Designing a minibinder against a Pseudoclavibacter WXG100 protein

The target, a WXG100 family type VII secretion target from Pseudoclavibacter: MAGNGMKGMVIEEGERVVQQIGVRINMEETRITALQAIIAALQASWHGPDSQMMIERLEQAVQLDQQLIQVLEGKKAQLQKDIQEQEATSSS

The starting design, a 66-residue minibinder: SSKRAVEITRKKIAVMNEIRRMVVKNGLTQLLGPVEDAIAGLKAELEISKAEYARELAAAKASGRQ

Structure prediction before any mutation:
Amino acid sequence: MAGNGMKGMVIEEGERVVQQIGVRINMEETRITALQAIIAALQASWHGPDSQMMIERLEQAVQLDQQLIQVLEGKKAQLQKDIQEQEATSSS
Amino acid sequence: SSKRAVEITRKKIAVMNEIRRMVVKNGLTQLLGPVEDAIAGLKAELEISKAEYARELAAAKASGRQ
Repeated sequence: MAGNGMKGMVIEEGERVVQQIGVRINMEETRITALQAIIAALQASWHGPDSQMMIERLEQAVQLDQQLIQVLEGKKAQLQKDIQEQEATSSS
Repeated sequence: SSKRAVEITRKKIAVMNEIRRMVVKNGLTQLLGPVEDAIAGLKAELEISKAEYARELAAAKASGRQ
């Protein structure tokens, strides 16, 4: 019931940024899938000491991408919390 | 923060360039396309993250315009 009035202008801007962050997260998830496909292809077709090093580097790339997703999810969650606080306190 | 995103993306590019060199050295030409596509995407992401960081610095200093 509460929360009508003038808050729509701030909320619309914040929700647009939240959506943009979500698009970036989806792009990073697609990249993880592509990297994991490369790892699977190497494991199926190539064995030897050099293959272990390449797989370790690919796993490092996946781990870095997961770290980036966590950064982006944290920014998204913080912005969503800020929007909720703005709704609760910005009645005037 | 945007600085952290820039740092992570730069490191991802460096790691992927290492992988590209190993793919070439070992004649794994079937993998070269996917690896180069990943590098190109990461470079585009780097430019986005650098622009975000530049805007944050400009806001903090009230400069960054021409």

The site was mostly helical. Target residues L35, I38, L42, M54, L58, L64, L68 and V71 offered a nonpolar surface, with charged residues such as R24, E28, R31, R57 and D65 nearby. The binder met it with two helices joined by a loop. All structures and outcomes here were computed, so the rankings reflect predictions rather than measured affinities. Each variant was made from the best design so far and compared with it.

The first variant combined L28D in the binder's loop with P34A in its second helix. L28 had rested against target M54, and P34 against target I38. The pair ranked worse. A34 still reached I38, but D28 found no lasting partner. Losing a nonpolar contact was a plausible cause, though the proline's removal may also have mattered.

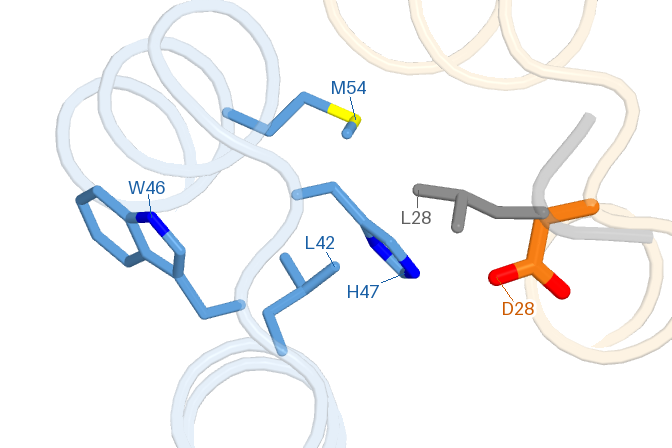
L28D near target L42, W46 and M54, with the old side chain in gray, the new one in orange and target residues in blue. Each close-up shows one of several predicted models, with close polar atoms joined by dashes; the description keeps to bonds found in a majority of the models.

M22D changed a first-helix methionine that lay against target M54 and R57. It was predicted to impair binding severely. D22 remained beside M54 and formed a salt bridge with R57, but that probably could not repay the cost of replacing a long nonpolar side chain with a partly buried charge.

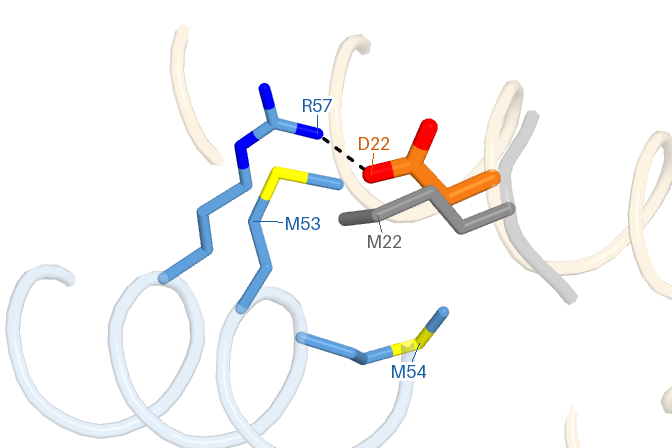
M22D beside target M53, M54 and R57.

A5R and E18W came together in the first helix, where A5 grazed target L68 and E18 formed a salt bridge with target R57. This variant ranked far lower. It could not be placed reliably on the target, so neither the lost bridge nor the added bulk could be singled out.

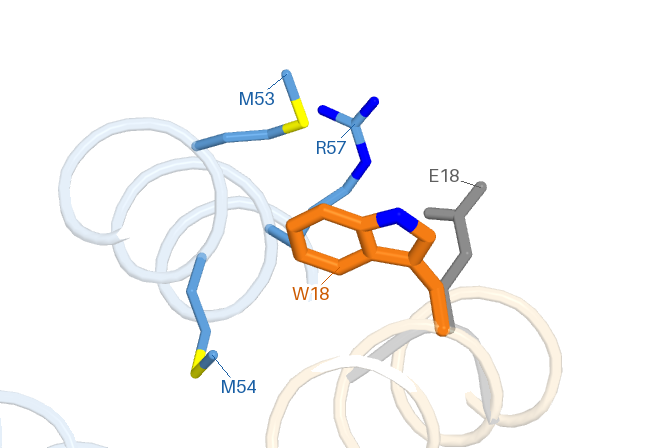
E18W near target M53, M54 and R57, with the variant laid onto the earlier design's pose.

K11Q removed the charge from a first-helix lysine that leaned on target L64. The ranking was essentially unchanged. Q11 kept that contact, and binder K25 gained a salt bridge with target D50. The lysine's charge therefore seemed dispensable.

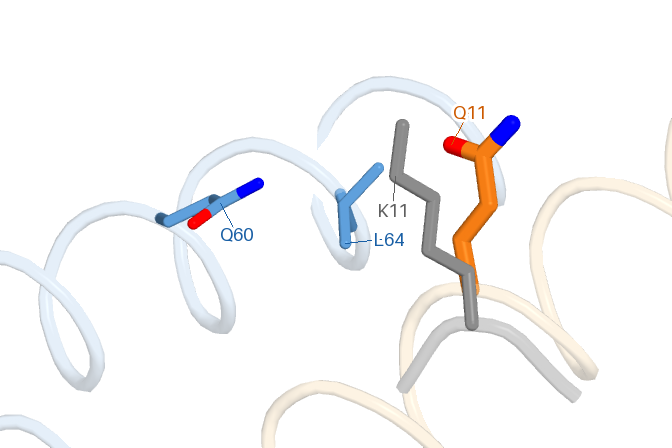
K11Q next to target Q60 and L64.

The next variant paired I8E with S49Q. In the first helix, I8 nestled among target L64, Q67 and L68, while S49 in the second hydrogen-bonded to target R24. It ranked far worse, and the prediction settled on no trustworthy arrangement. A carboxylate between two leucines was a likely problem, but S49Q could have contributed.

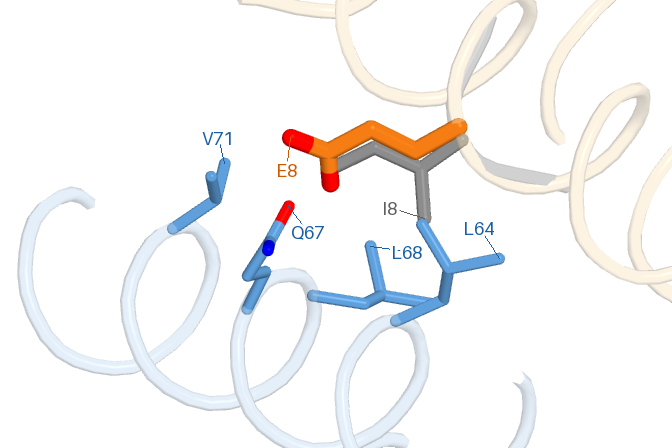
I8E among target L64, Q67, L68 and V71, with the variant superimposed on the earlier design's pose.

K11R exchanged the lysine against target L64 for another positive residue. It ranked about level with the best design so far. R11 also touched L64, suggesting that a flexible stem, which lysine, glutamine and arginine all share, was enough here.

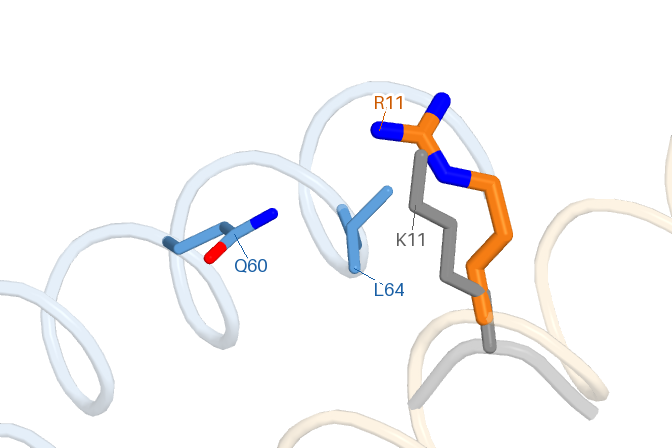
K11R alongside target Q60 and L64.

E52D shortened a second-helix glutamate that formed a salt bridge with target R24. Predicted binding stayed about the same. D52 preserved the bridge, and binder K25 again paired with target D50. Apparently either acid could reach the long, mobile arginine.

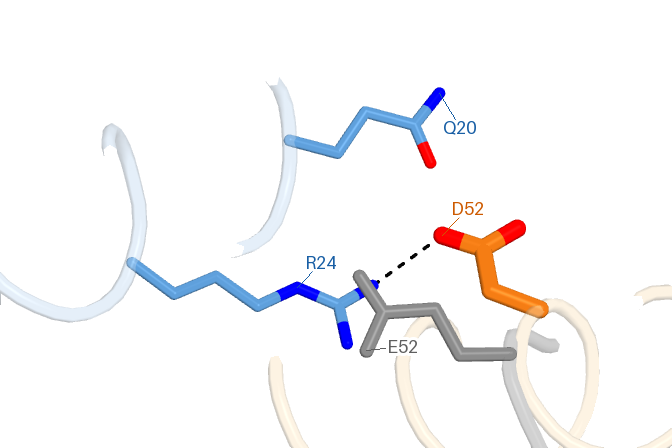
E52D near target Q20 and R24, with the old binder laid onto the new pose.

I19L altered the branching of a first-helix side chain seated against target R57 and L58. The variant ranked lower. L19 touched M54 and L58 instead, and binder M22 shifted from target R57 toward W46. Binder V15 lost target Q60, and binder V23 lost target M54. Leucine is as large and nonpolar as isoleucine, so shape probably made the difference.

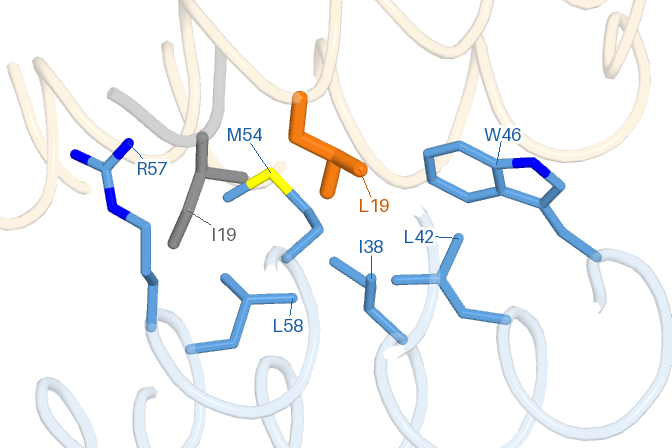
I19L surrounded by target I38, L42, W46, M54, R57 and L58.

V15W and P34F put an aromatic residue into each helix. V15 had sat against target R57, Q60 and A61, and P34 against target I38. Together they were predicted to impair binding greatly, and the model gave no dependable complex. Either large ring may have overfilled a space that suited a small side chain.

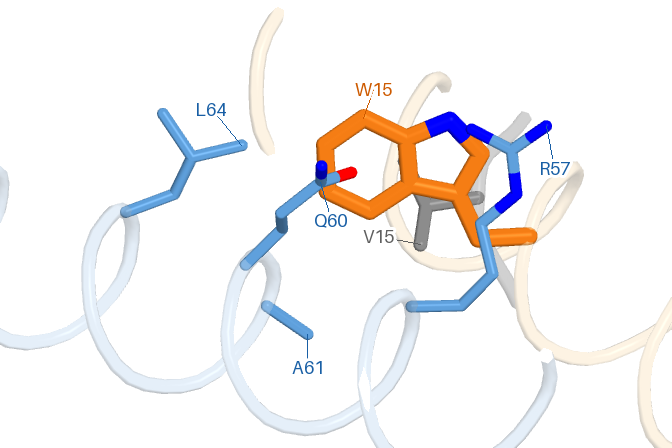
V15W beside target R57, Q60, A61 and L64.

K11F placed a ring where the lysine met target L64. This ranked far worse. F11 touched both Q60 and L64, but the binder shifted, making new contacts through its second helix while binder I8 lost target Q67 and binder K12 lost target L64. Since glutamine and arginine had been tolerated, a rigid, bulky ring seemed to be the difficulty.

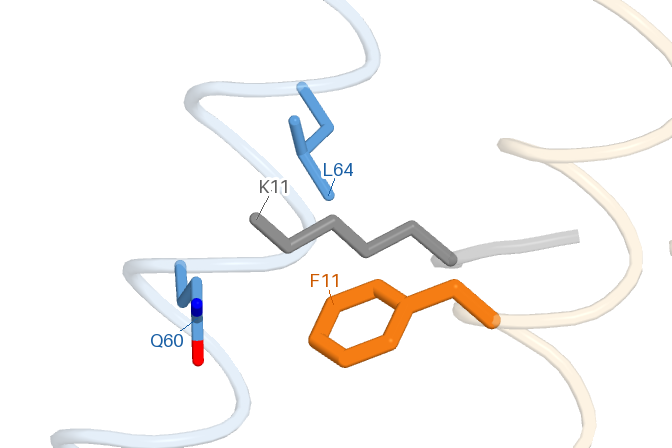
K11F with target Q60 and L64.

N26Q lengthened a first-helix residue that only brushed target D50 and M54. It was predicted to impair binding. Q26 lay against D50 and hydrogen-bonded to it, while binder V23 lost target M54. The new polar contact may have been worth less than the nonpolar one that disappeared.

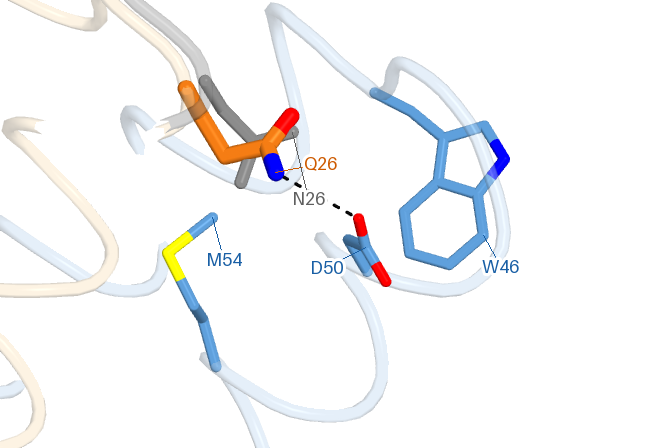
N26Q near target W46, D50 and M54.

Another variant joined I19L to E45W. I19 contacted target R57 and L58, while E45, in the second helix, formed a salt bridge with target R31 close to the like-charged target E28. The combination ranked far lower. L19 again moved toward M54, and W45 spread across target R24, L68 and L72, as binder K12 lost target L64. The drop exceeded that of I19L alone, suggesting that tryptophan added a cost despite its new contacts.

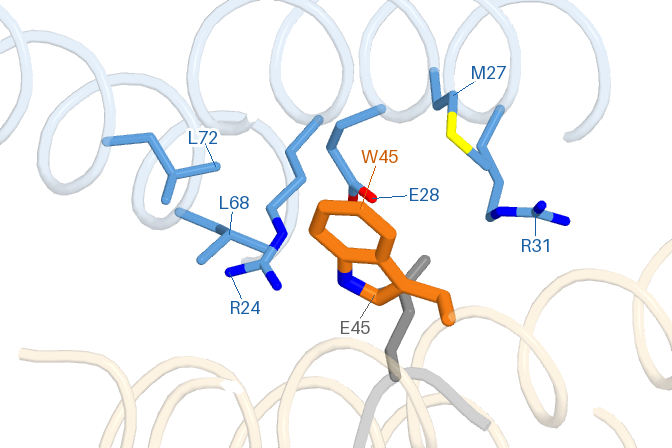
E45W among target R24, M27, E28, R31, L68 and L72.

R4F and L31A changed one residue in each helix. R4 had lain along target V71, and L31 against target I38 and L42. Predicted binding was heavily impaired. F4 touched L68 instead, A31 retained only L42, and binder I8 and K11 lost target Q67 and L64, respectively. Both a displaced first helix and a gap left by the leucine were possible explanations.

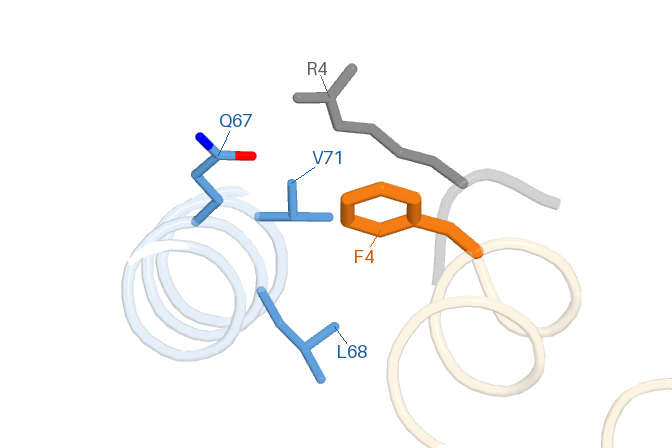
R4F near target Q67, L68 and V71.

S2E was combined with L28V. At the start of the first helix, S2 made only glancing contact with target K75, while L28 in the loop rested on target M54. This variant ranked better and became the best design so far, so both substitutions were carried forward. E2 formed salt bridges with target R24 and K75, V28 settled against target W46, and binder E52 gave up its bridge to R24. An acid between two positive residues made chemical sense, as did a nonpolar partner for tryptophan, but the credit could not be divided.

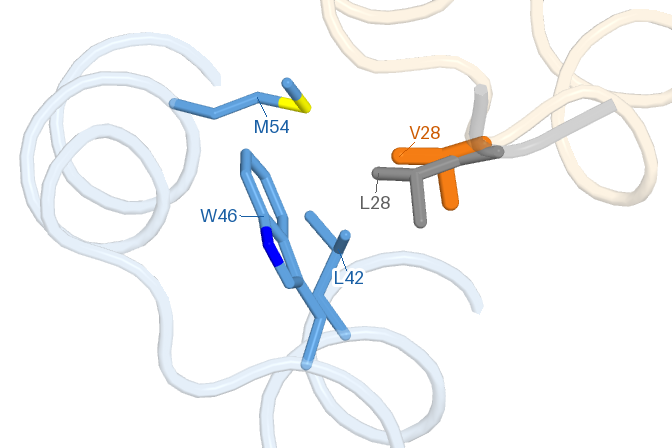
L28V beside target L42, W46 and M54.

K12M replaced a first-helix lysine that lay against target L64 and D65, formed salt bridges with target E28 and D65, and sat near the positive target R31. The substitution was predicted to improve binding and was kept alongside S2E and L28V. M12 held on to L64 and D65 without the bridges. Binder R4 gained a hydrogen bond to target Q67, the backbone of binder G41 gained one to target R31, and binder E45 turned from R31 to R24. Methionine probably filled the same space while avoiding both repulsion from R31 and the cost of stripping water from a charge.

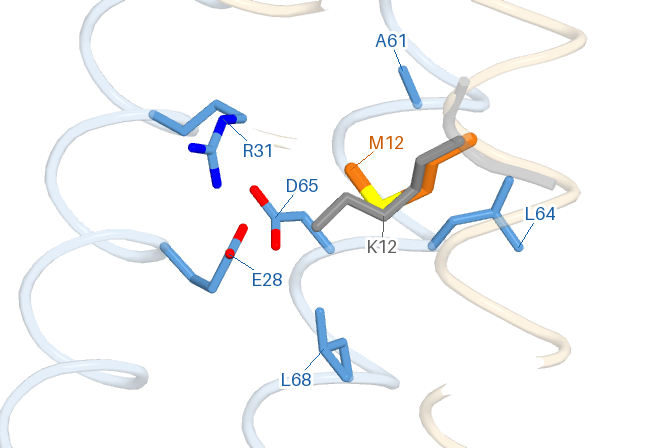
K12M among target E28, R31, A61, L64, D65 and L68.

E18D and S49V were then made together. E18 lay against target R57 and formed a salt bridge with it, while S49 now just skimmed target R24. The pair ranked worse. Both new residues kept those contacts, and binder V15 gained target Q60 and A61, but the recently acquired contacts of binder R4, G41 and E45 disappeared. Those losses may have mattered, though the local contacts did not reveal which substitution was responsible.

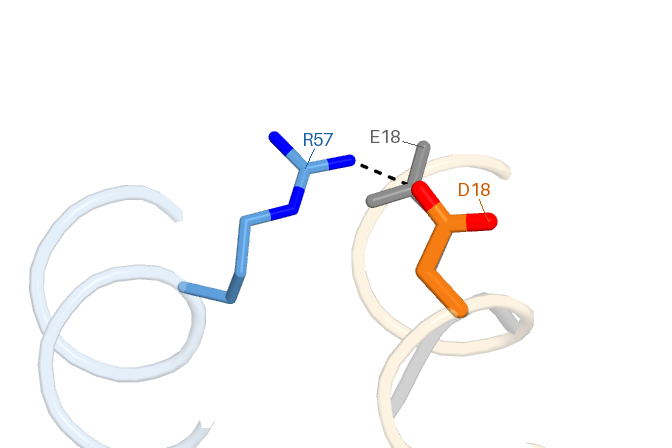
E18D facing target R57.

E45Y replaced the second-helix glutamate, which now lay along target R24 in a salt bridge, still near target E28. It ranked lower than the best design so far. Y45 touched target R24 and M27, but binder G41 lost its hydrogen bond to target R31, and binder E52 lost its polar links to target R16 and Q20. As with tryptophan, a ring here seemed to disturb the surrounding fit while sacrificing a salt bridge.

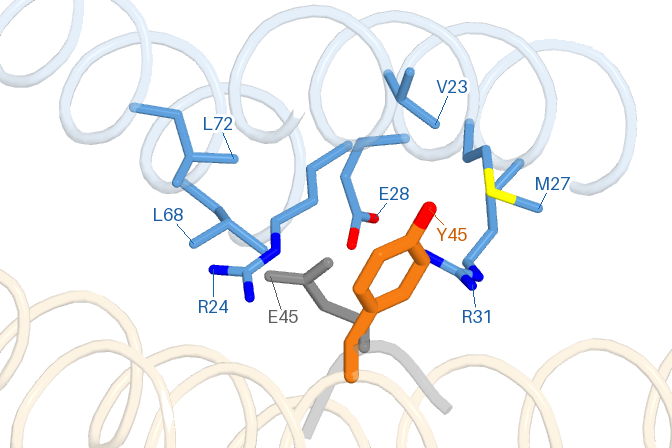
E45Y near target R24, M27, E28, R31, L68 and L72.

The best design overall carried S2E, K12M and L28V. It ranked far better than the starting design, and its interface was predicted with confidence.

Its sequence: SEKRAVEITRKMIAVMNEIRRMVVKNGVTQLLGPVEDAIAGLKAELEISKAEYARELAAAKASGRQ

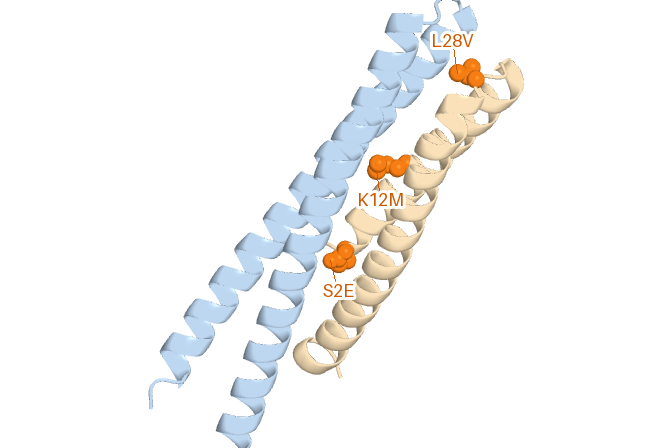
The final complex, with the target in pale blue, the binder in pale orange and the side chains that differ from the start as orange spheres.

The predictions favored a closely fitted nonpolar core. On the binder's first helix, that meant I8 and M12 around target L64, a compact V15 beside target R57, and I19 and M22 against target M54 and R57. The evidence was clearest at positions changed alone: methionine ranked above lysine at 12 and aspartate at 22, and isoleucine above leucine at 19. Binder V28, L31 and P34 extended the core over target W46, L42 and I38, although those positions were only changed in pairs.

Around that core, the predictions favored acids facing the target's positive residues, with binder E2 at R24 and K75, E18 at R57, and E45 at R24. Binder position 11 accepted lysine, glutamine or arginine, position 52 accepted either acid in the starting design, and position 26 preferred asparagine to glutamine. They disfavored acids in the nonpolar core and large rings at the positions tried, as every variant that added an aromatic side chain ranked lower. An extra salt bridge or hydrogen bond was no guarantee of better predicted binding, and the fit of neighboring residues often seemed to matter more.